A glutamate on a helix near the amino terminus of the target sits among an isoleucine, a phenylalanine and a tyrosine from the starting binder. The target is barstar, the barnase inhibitor, from Pseudonocardiaceae, and the binder is a 66-residue minibinder. Every structure described here, like every effect on binding, is predicted by computation rather than measured.

The target sequence is: MPADDQVDAVVDEVKARGAFPHVLDGSQVRDKVGALEAISAALSFPDYFGGNLDALYDCLRDLSWLQAGEHVLIWVGAEGLRAADPKAFSAIEGTLRDACEAANVARPLSVVFTD

The starting binder sequence is: VRIRVIGNESPAENRLIEKAIILIYYYKKAKKNGKSTKKLKKKIKKAAKKLKSTKKKAFYLRVIAQ

Predicted structure:
Amino acid sequence: MPADDQVDAVVDEVKARGAFPHVLDGSQVRDKVGALEAISAALSFPDYFGGNLDALYDCLRDLSWLQAGEHVLIWVGAEGLRAADPKAFSAIEGTLRDACEAANVARPLSVVFTD
Amino acid sequence: VRIRVIGNESPAENRLIEKAIILIYYYKKAKKNGKSTKKLKKKIKKAAKKLKSTKKKAFYLRVIAQ
């Protein structure tokens, strides 16, 4: 399945089940700082976002600035960061997983990685 | 080429969602190209019936009902 078609398939599925897709273009993401900025942009984090993993976790569990309902972060090209900075990728992935597993009844979070 | 889901669902549910997304992609491609969709419809129906999520199940079944 071509990469662009993967993204379209995921976005279509998310929208069709009534969730809100947030696409993160990972093509230029090479380190932790870049990844945190890209996540912040994709999910419209407020200006007080501190740019670290603890702040990321807190924002991911909050999402009160977004509409009620399920939100899906779609990270396109995540392999780029994994290859360039595997420690950063592992730490961010762990934070994303922890936030998804934390109950947020009003705004559940899911993450989809595409190639 | 891969889709991987981390979500608020169980790992088993996430694996089913990954399969369903890929199957629906190929189903739409086959339909657009005028090719047989019979095997793909069967696979999508099987995957959808295993899902706990009623929203996702309804969506996947609706896709193949067209």

That glutamate is Glu13, and its helix faces the binder's first and third helices. Alongside, the binder's first strand pairs with a target strand, with backbone hydrogen bonds from Arg4 to target Phe113 and from Ile6 to target Val111. Each variant is made from and compared with the reference, the best design up to that point.

The first variant has valine in place of Gly7, tryptophan in place of Ile22 and glutamine in place of Lys28, and it ranks lower than the start. The original residues only graze the target: Gly7, just past the strand, near Ser110, and the first-helix residues Ile22 and Lys28 near Met1 and Asp12. The variant cannot be placed reliably on the target, so its contacts offer no explanation.

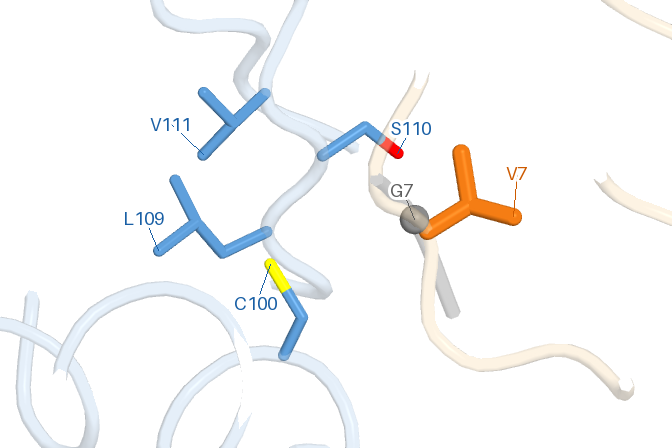
Valine in place of Gly7, near target Cys100, Leu109, Ser110 and Val111, with the old residue gray, the new one orange and the target blue. The close-ups each come from a single predicted structure, whose polar contacts are dashed; the text goes by what most predictions agree on, which may be fewer bonds.

Tyrosine in place of Arg4 leaves the ranking about the same. This strand residue exchanges a salt bridge with target Glu93 for a hydrogen bond to target Arg97, keeping its backbone pairing and packing with Phe113. Hydrogen bonds from binder Arg2 and Tyr26 are also lost. The salt bridge appears replaceable, and the reference is unchanged.

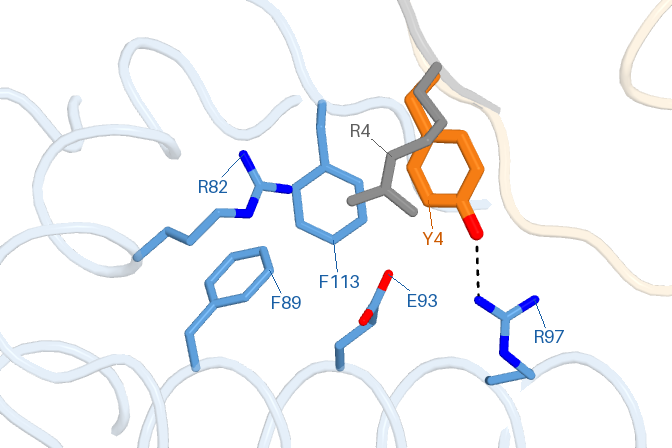
Tyrosine in place of Arg4, with target Glu93, Arg97 and Phe113.

Phenylalanine in place of Asn8 is computed to be favorable. The asparagine, in the loop after the strand, only brushes the target, whereas the ring rests on target Glu70 and Pro108. Binder Phe59 also gains contact with target Arg17. Aromatic rings pack well against proline, which may account for the gain. This variant becomes the reference.

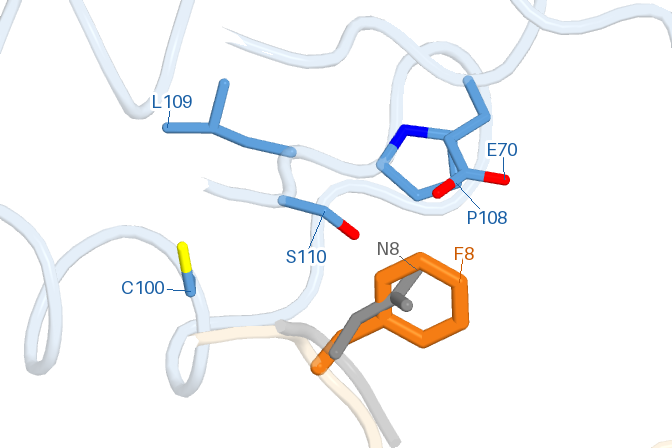
Phenylalanine in place of Asn8, with target Glu70, Cys100 and Pro108.

With serine in place of Gly7, leucine in place of Ile21 and arginine in place of Lys28, the design comes out roughly level with the reference. Ser7 settles against target Ser110, and Arg28 reaches target Ala9 and forms a salt bridge with Asp12. Leu21, in the first helix, keeps the isoleucine's contacts with target Val10 and Glu13 but not Ala9. Losses elsewhere, including that between binder Phe8 and target Glu70, may offset the gains. The variant is set aside.

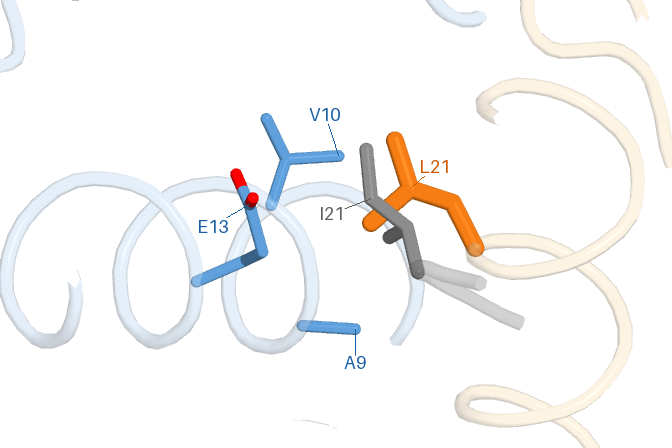
Leucine in place of Ile21, with target Ala9, Val10 and Glu13.

A variant with methionine in place of both Arg2 and Arg4 and lysine in place of Tyr60 is less likely to bind, by the model. It gives up the side chains that form a salt bridge with target Glu93 and a hydrogen bond to target Glu13. No dependable arrangement of the complex emerges, and the decline cannot be assigned to one substitution.

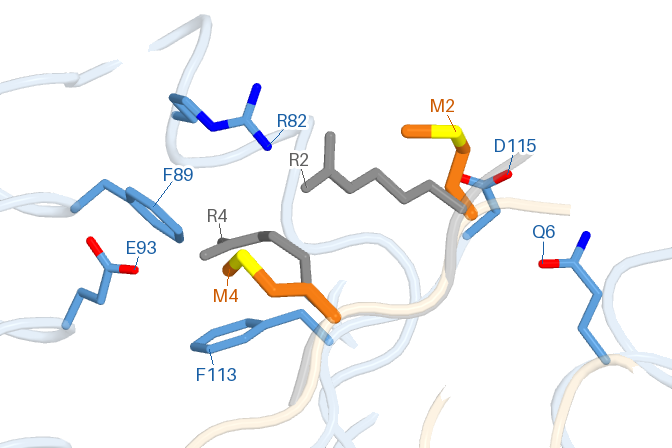
Methionine in place of Arg2 and Arg4, with target Phe89, Glu93, Phe113 and Asp115.

Serine in place of Gly7, arginine in place of Lys28 and arginine in place of Lys56 together rank far higher. Ser7 again meets target Ser110, and Arg28 pairs with target Asp12, where the lysine has no lasting contact. In the third helix, Lys56 lies against the like charge of target Arg17. Arg56 stays there but adds a salt bridge to target Glu13, which plausibly compensates for the repulsion. All three substitutions enter the reference, although this comparison alone cannot divide the credit.

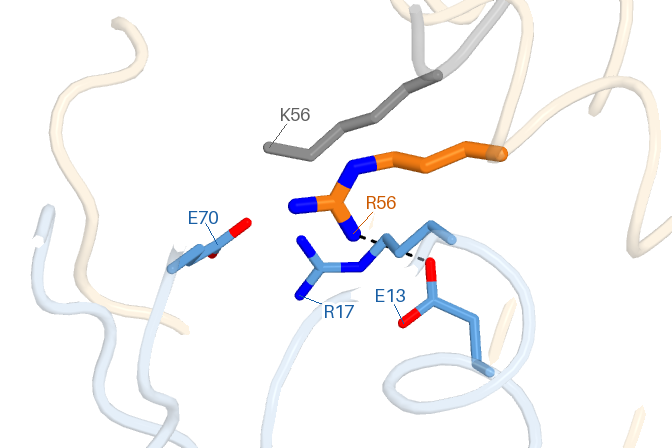
Arginine in place of Lys56, with target Glu13, Arg17 and Glu70.

The next variant carries arginine in place of Phe8, aspartate in place of Ser53 and lysine in place of Ala58, and it comes out behind in the prediction. The ring's packing on target Pro108 disappears, and Arg8 only skims target Cys100. Binder positions 53 and 58 have no persistent target contact before or after. Loss of the ring is the most visible explanation, though the other substitutions could affect the binder's own fold.

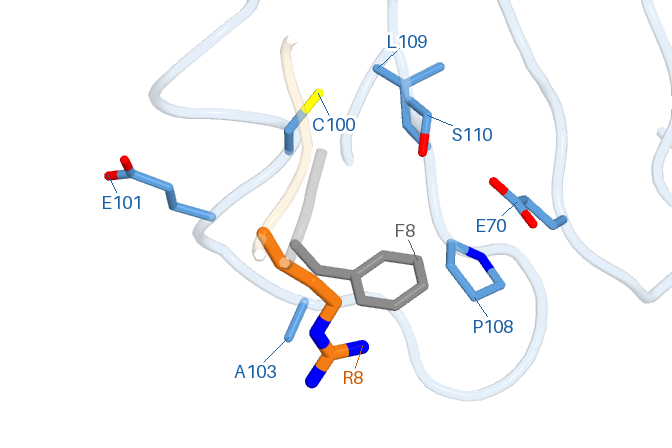
Arginine in place of Phe8, with target Glu70, Cys100, Ala103 and Pro108.

Leucine in place of Ile21, made alone, ranks far higher and is carried forward. In the current reference the isoleucine hardly reaches target Val10, while leucine lies against both Val10 and Glu13. Leucine branches farther from the backbone and generally suits helices better, so shape may matter here. The resulting design differs from the earlier, neutral leucine variant only by Arg56. This points to a real contribution from that arginine and suggests that the value of leucine depends on its surroundings.

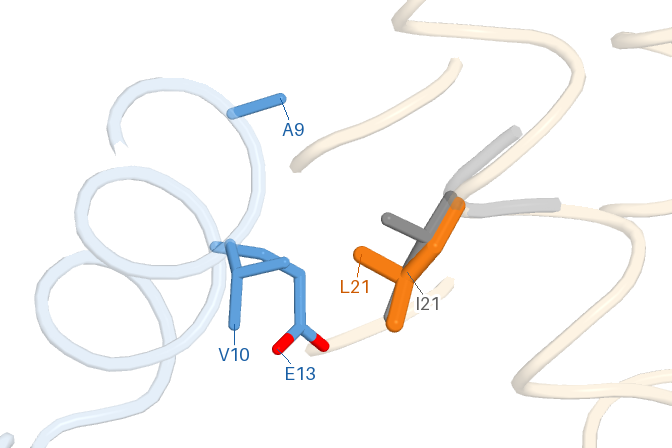
Leucine in place of Ile21, beside target Ala9, Val10 and Glu13.

Tyrosine in place of Ile6 makes no appreciable difference to the prediction. It preserves the backbone pairing with target Val111 and the packing on Arg97, Cys100 and Phe113, and adds packing and a hydrogen bond with Glu93. A surface hydrogen bond competes with water, which may be why it brings so little. Ile6 stays.

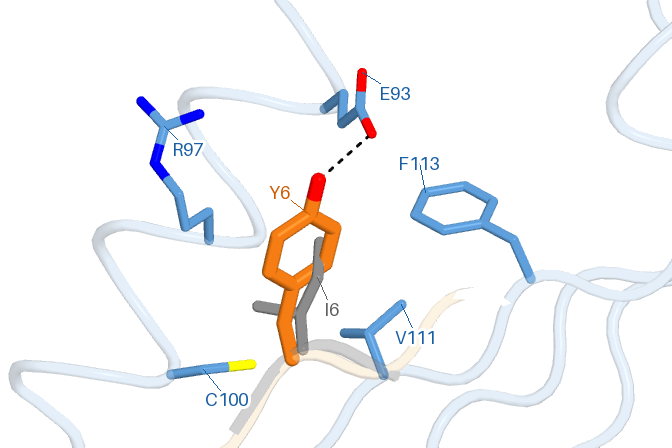
Tyrosine in place of Ile6, with target Glu93, Arg97, Cys100, Val111 and Phe113.

Combining tyrosine in place of Ile3, phenylalanine in place of Ser7 and methionine in place of Arg28 is computed to be strongly unfavorable. Both rings add contact, Tyr3 with target Gln6, Val10 and Thr114, and Phe7 with target Val112. Met28 touches target Ala9 but cannot keep the salt bridge to Asp12. The lost charge pair or crowding along the strand could be responsible, and the variant does not separate them.

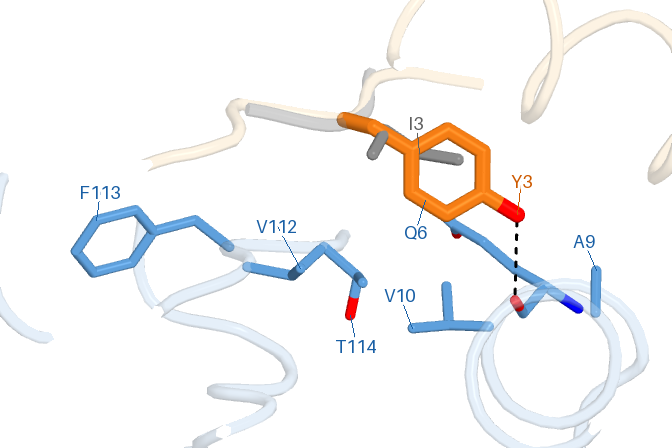
Tyrosine in place of Ile3, with target Gln6, Val10 and Thr114.

With lysine in place of Phe59, the design is far less likely to bind, by the model. The ring, on the third helix, spans target Asp12, Glu13 and Ala16. Lysine loses the contact with Asp12 and forms no salt bridge despite the acidic surroundings, while binder Leu21 loses target Val10. This patch seems to need a broad nonpolar surface more than another positive charge.

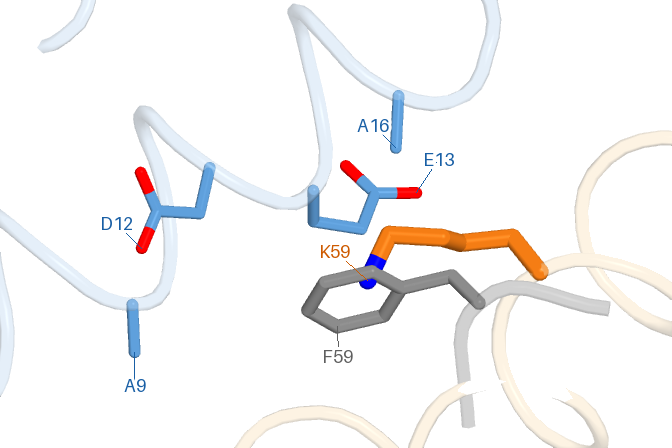
Lysine in place of Phe59, with target Ala9, Asp12, Glu13 and Ala16.

Asparagine in place of Arg2, phenylalanine in place of Arg4 and isoleucine in place of Phe8 rank about even with the reference and are not retained. Asn2 hydrogen-bonds to target Asp115, replacing the backbone pairing there. Phe4 keeps its contacts with target Phe113 without the salt bridge to Glu93, and Ile8 rests on target Ala103 instead of Pro108. Unless opposing effects cancel, position 8 can accept another hydrophobic residue.

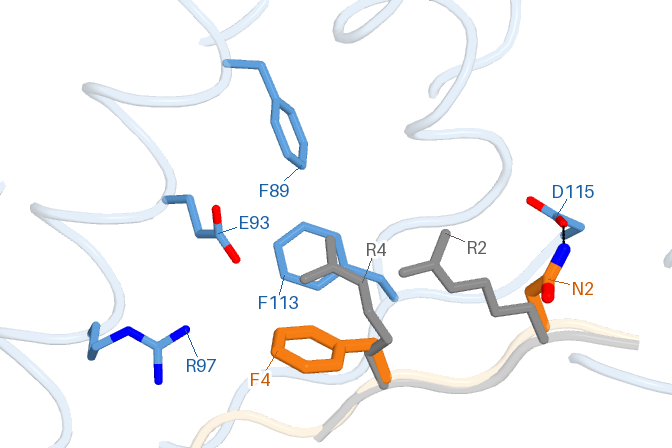
Phenylalanine in place of Arg4 and asparagine in place of Arg2, with target Glu93, Phe113 and Asp115.

A variant with leucine in place of Arg2 and tryptophan in place of both Ile3 and Ile6 comes out far behind in the prediction. Contact along the strand broadens: Leu2 meets target Phe89 and Phe113, Trp3 covers target Gln6, Val10 and Thr114, and Trp6 adds packing on target Glu93 and Val111. However, binder Val1 parts from target Gln6, and binder Leu21 from target Val10. One reading is that the added bulk displaces the neighboring helix contact.

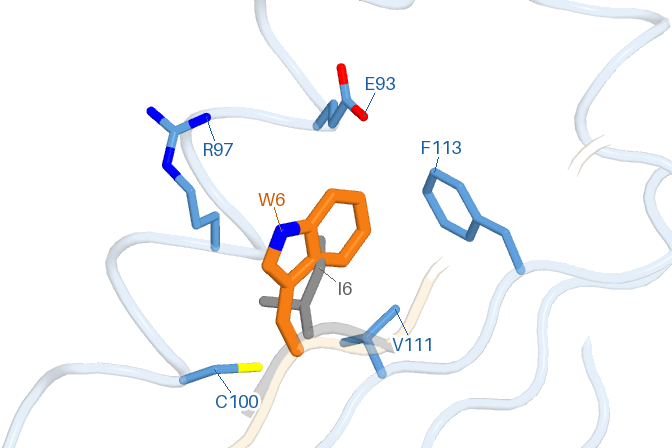
Tryptophan in place of Ile6, with target Glu93, Arg97, Cys100, Val111 and Phe113.

Aspartate in place of Lys55 is computed to be about neutral. Either residue, on the third helix, leans on target Arg17. Reversing the charge might be expected to help beside an arginine, but no salt bridge appears, and the reference keeps its lysine.

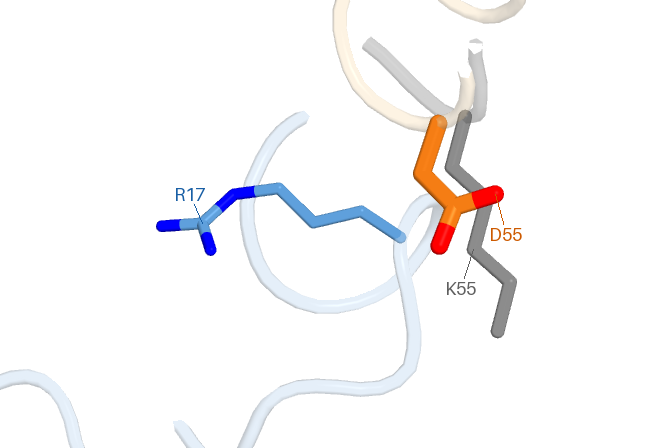
Aspartate in place of Lys55, with target Arg17.

Serine in place of Tyr25 leaves the rank essentially unchanged and is not adopted. The tyrosine, on the first helix, covers target Asp5 and Gln6. Serine retains only Gln6, while binder Arg28 gains contact with target Ala9 and binder Arg2 loses its backbone pairing with target Asp115. This ring appears dispensable.

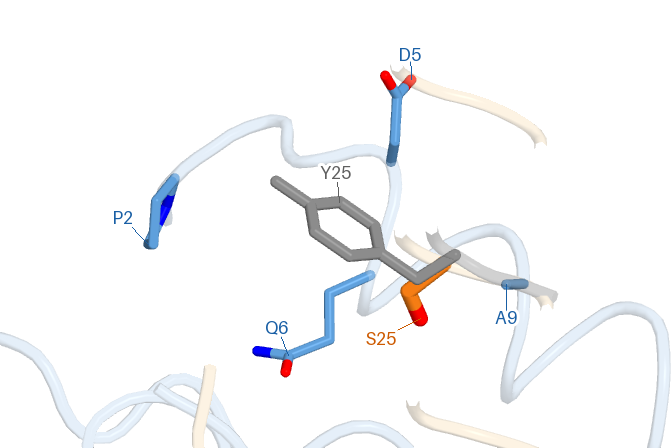
Serine in place of Tyr25, with target Pro2, Asp5, Gln6 and Ala9.

Isoleucine in place of Lys55 ranks lower. It still touches target Arg17, and binder Arg56 gains packing on target Glu13, so the contacts do not explain the decline. Since both lysine and aspartate are tolerated, a nonpolar, beta-branched side chain may simply be a poor fit for this helical position.

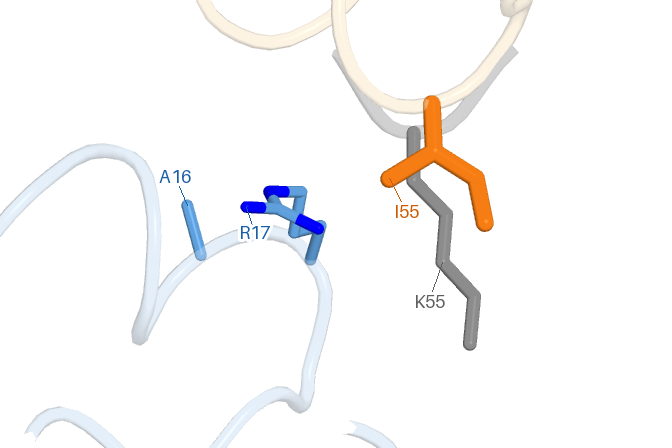
Isoleucine in place of Lys55, with target Ala16 and Arg17.

The best design overall carries Ser7, Phe8, Leu21, Arg28 and Arg56. It ranks far higher than the start, and its interface is predicted with confidence.

Its sequence is: VRIRVISFESPAENRLIEKALILIYYYRKAKKNGKSTKKLKKKIKKAAKKLKSTKRKAFYLRVIAQ

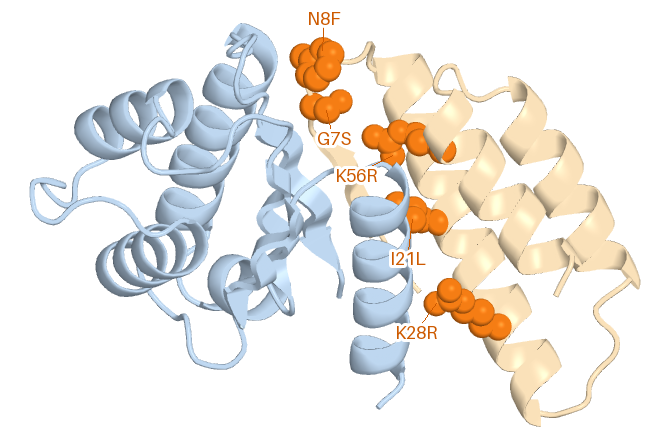
The whole final complex, with the target pale blue, the binder pale orange and the side chains that differ from the start as orange spheres.

The predictions favor a binder that covers the target helix with nonpolar side chains and meets its acidic residues with arginines. Leucine at binder position 21 fits target Val10 and Glu13, and an aromatic ring at 59 spans Asp12, Glu13 and Ala16. Arginine at 56 pairs with target Glu13 and arginine at 28 with target Asp12, although the latter, like the small serine at 7, is never tested alone. Along the strand, the favored designs keep backbone pairing from positions 4 and 6 to target Phe113 and Val111, with some latitude in the side chains, and follow it with a hydrophobic residue at 8, best supported as phenylalanine against target Pro108.

Binder position 25 can be small, and position 55 accepts either charge. The predictions disfavor lysine at 59 and isoleucine at 55 and, on the evidence of combined substitutions only, arginine at 8 and added bulk at 3 and 7. More contact does not by itself raise the predicted likelihood of binding, especially when it comes at the expense of the interactions with the target helix.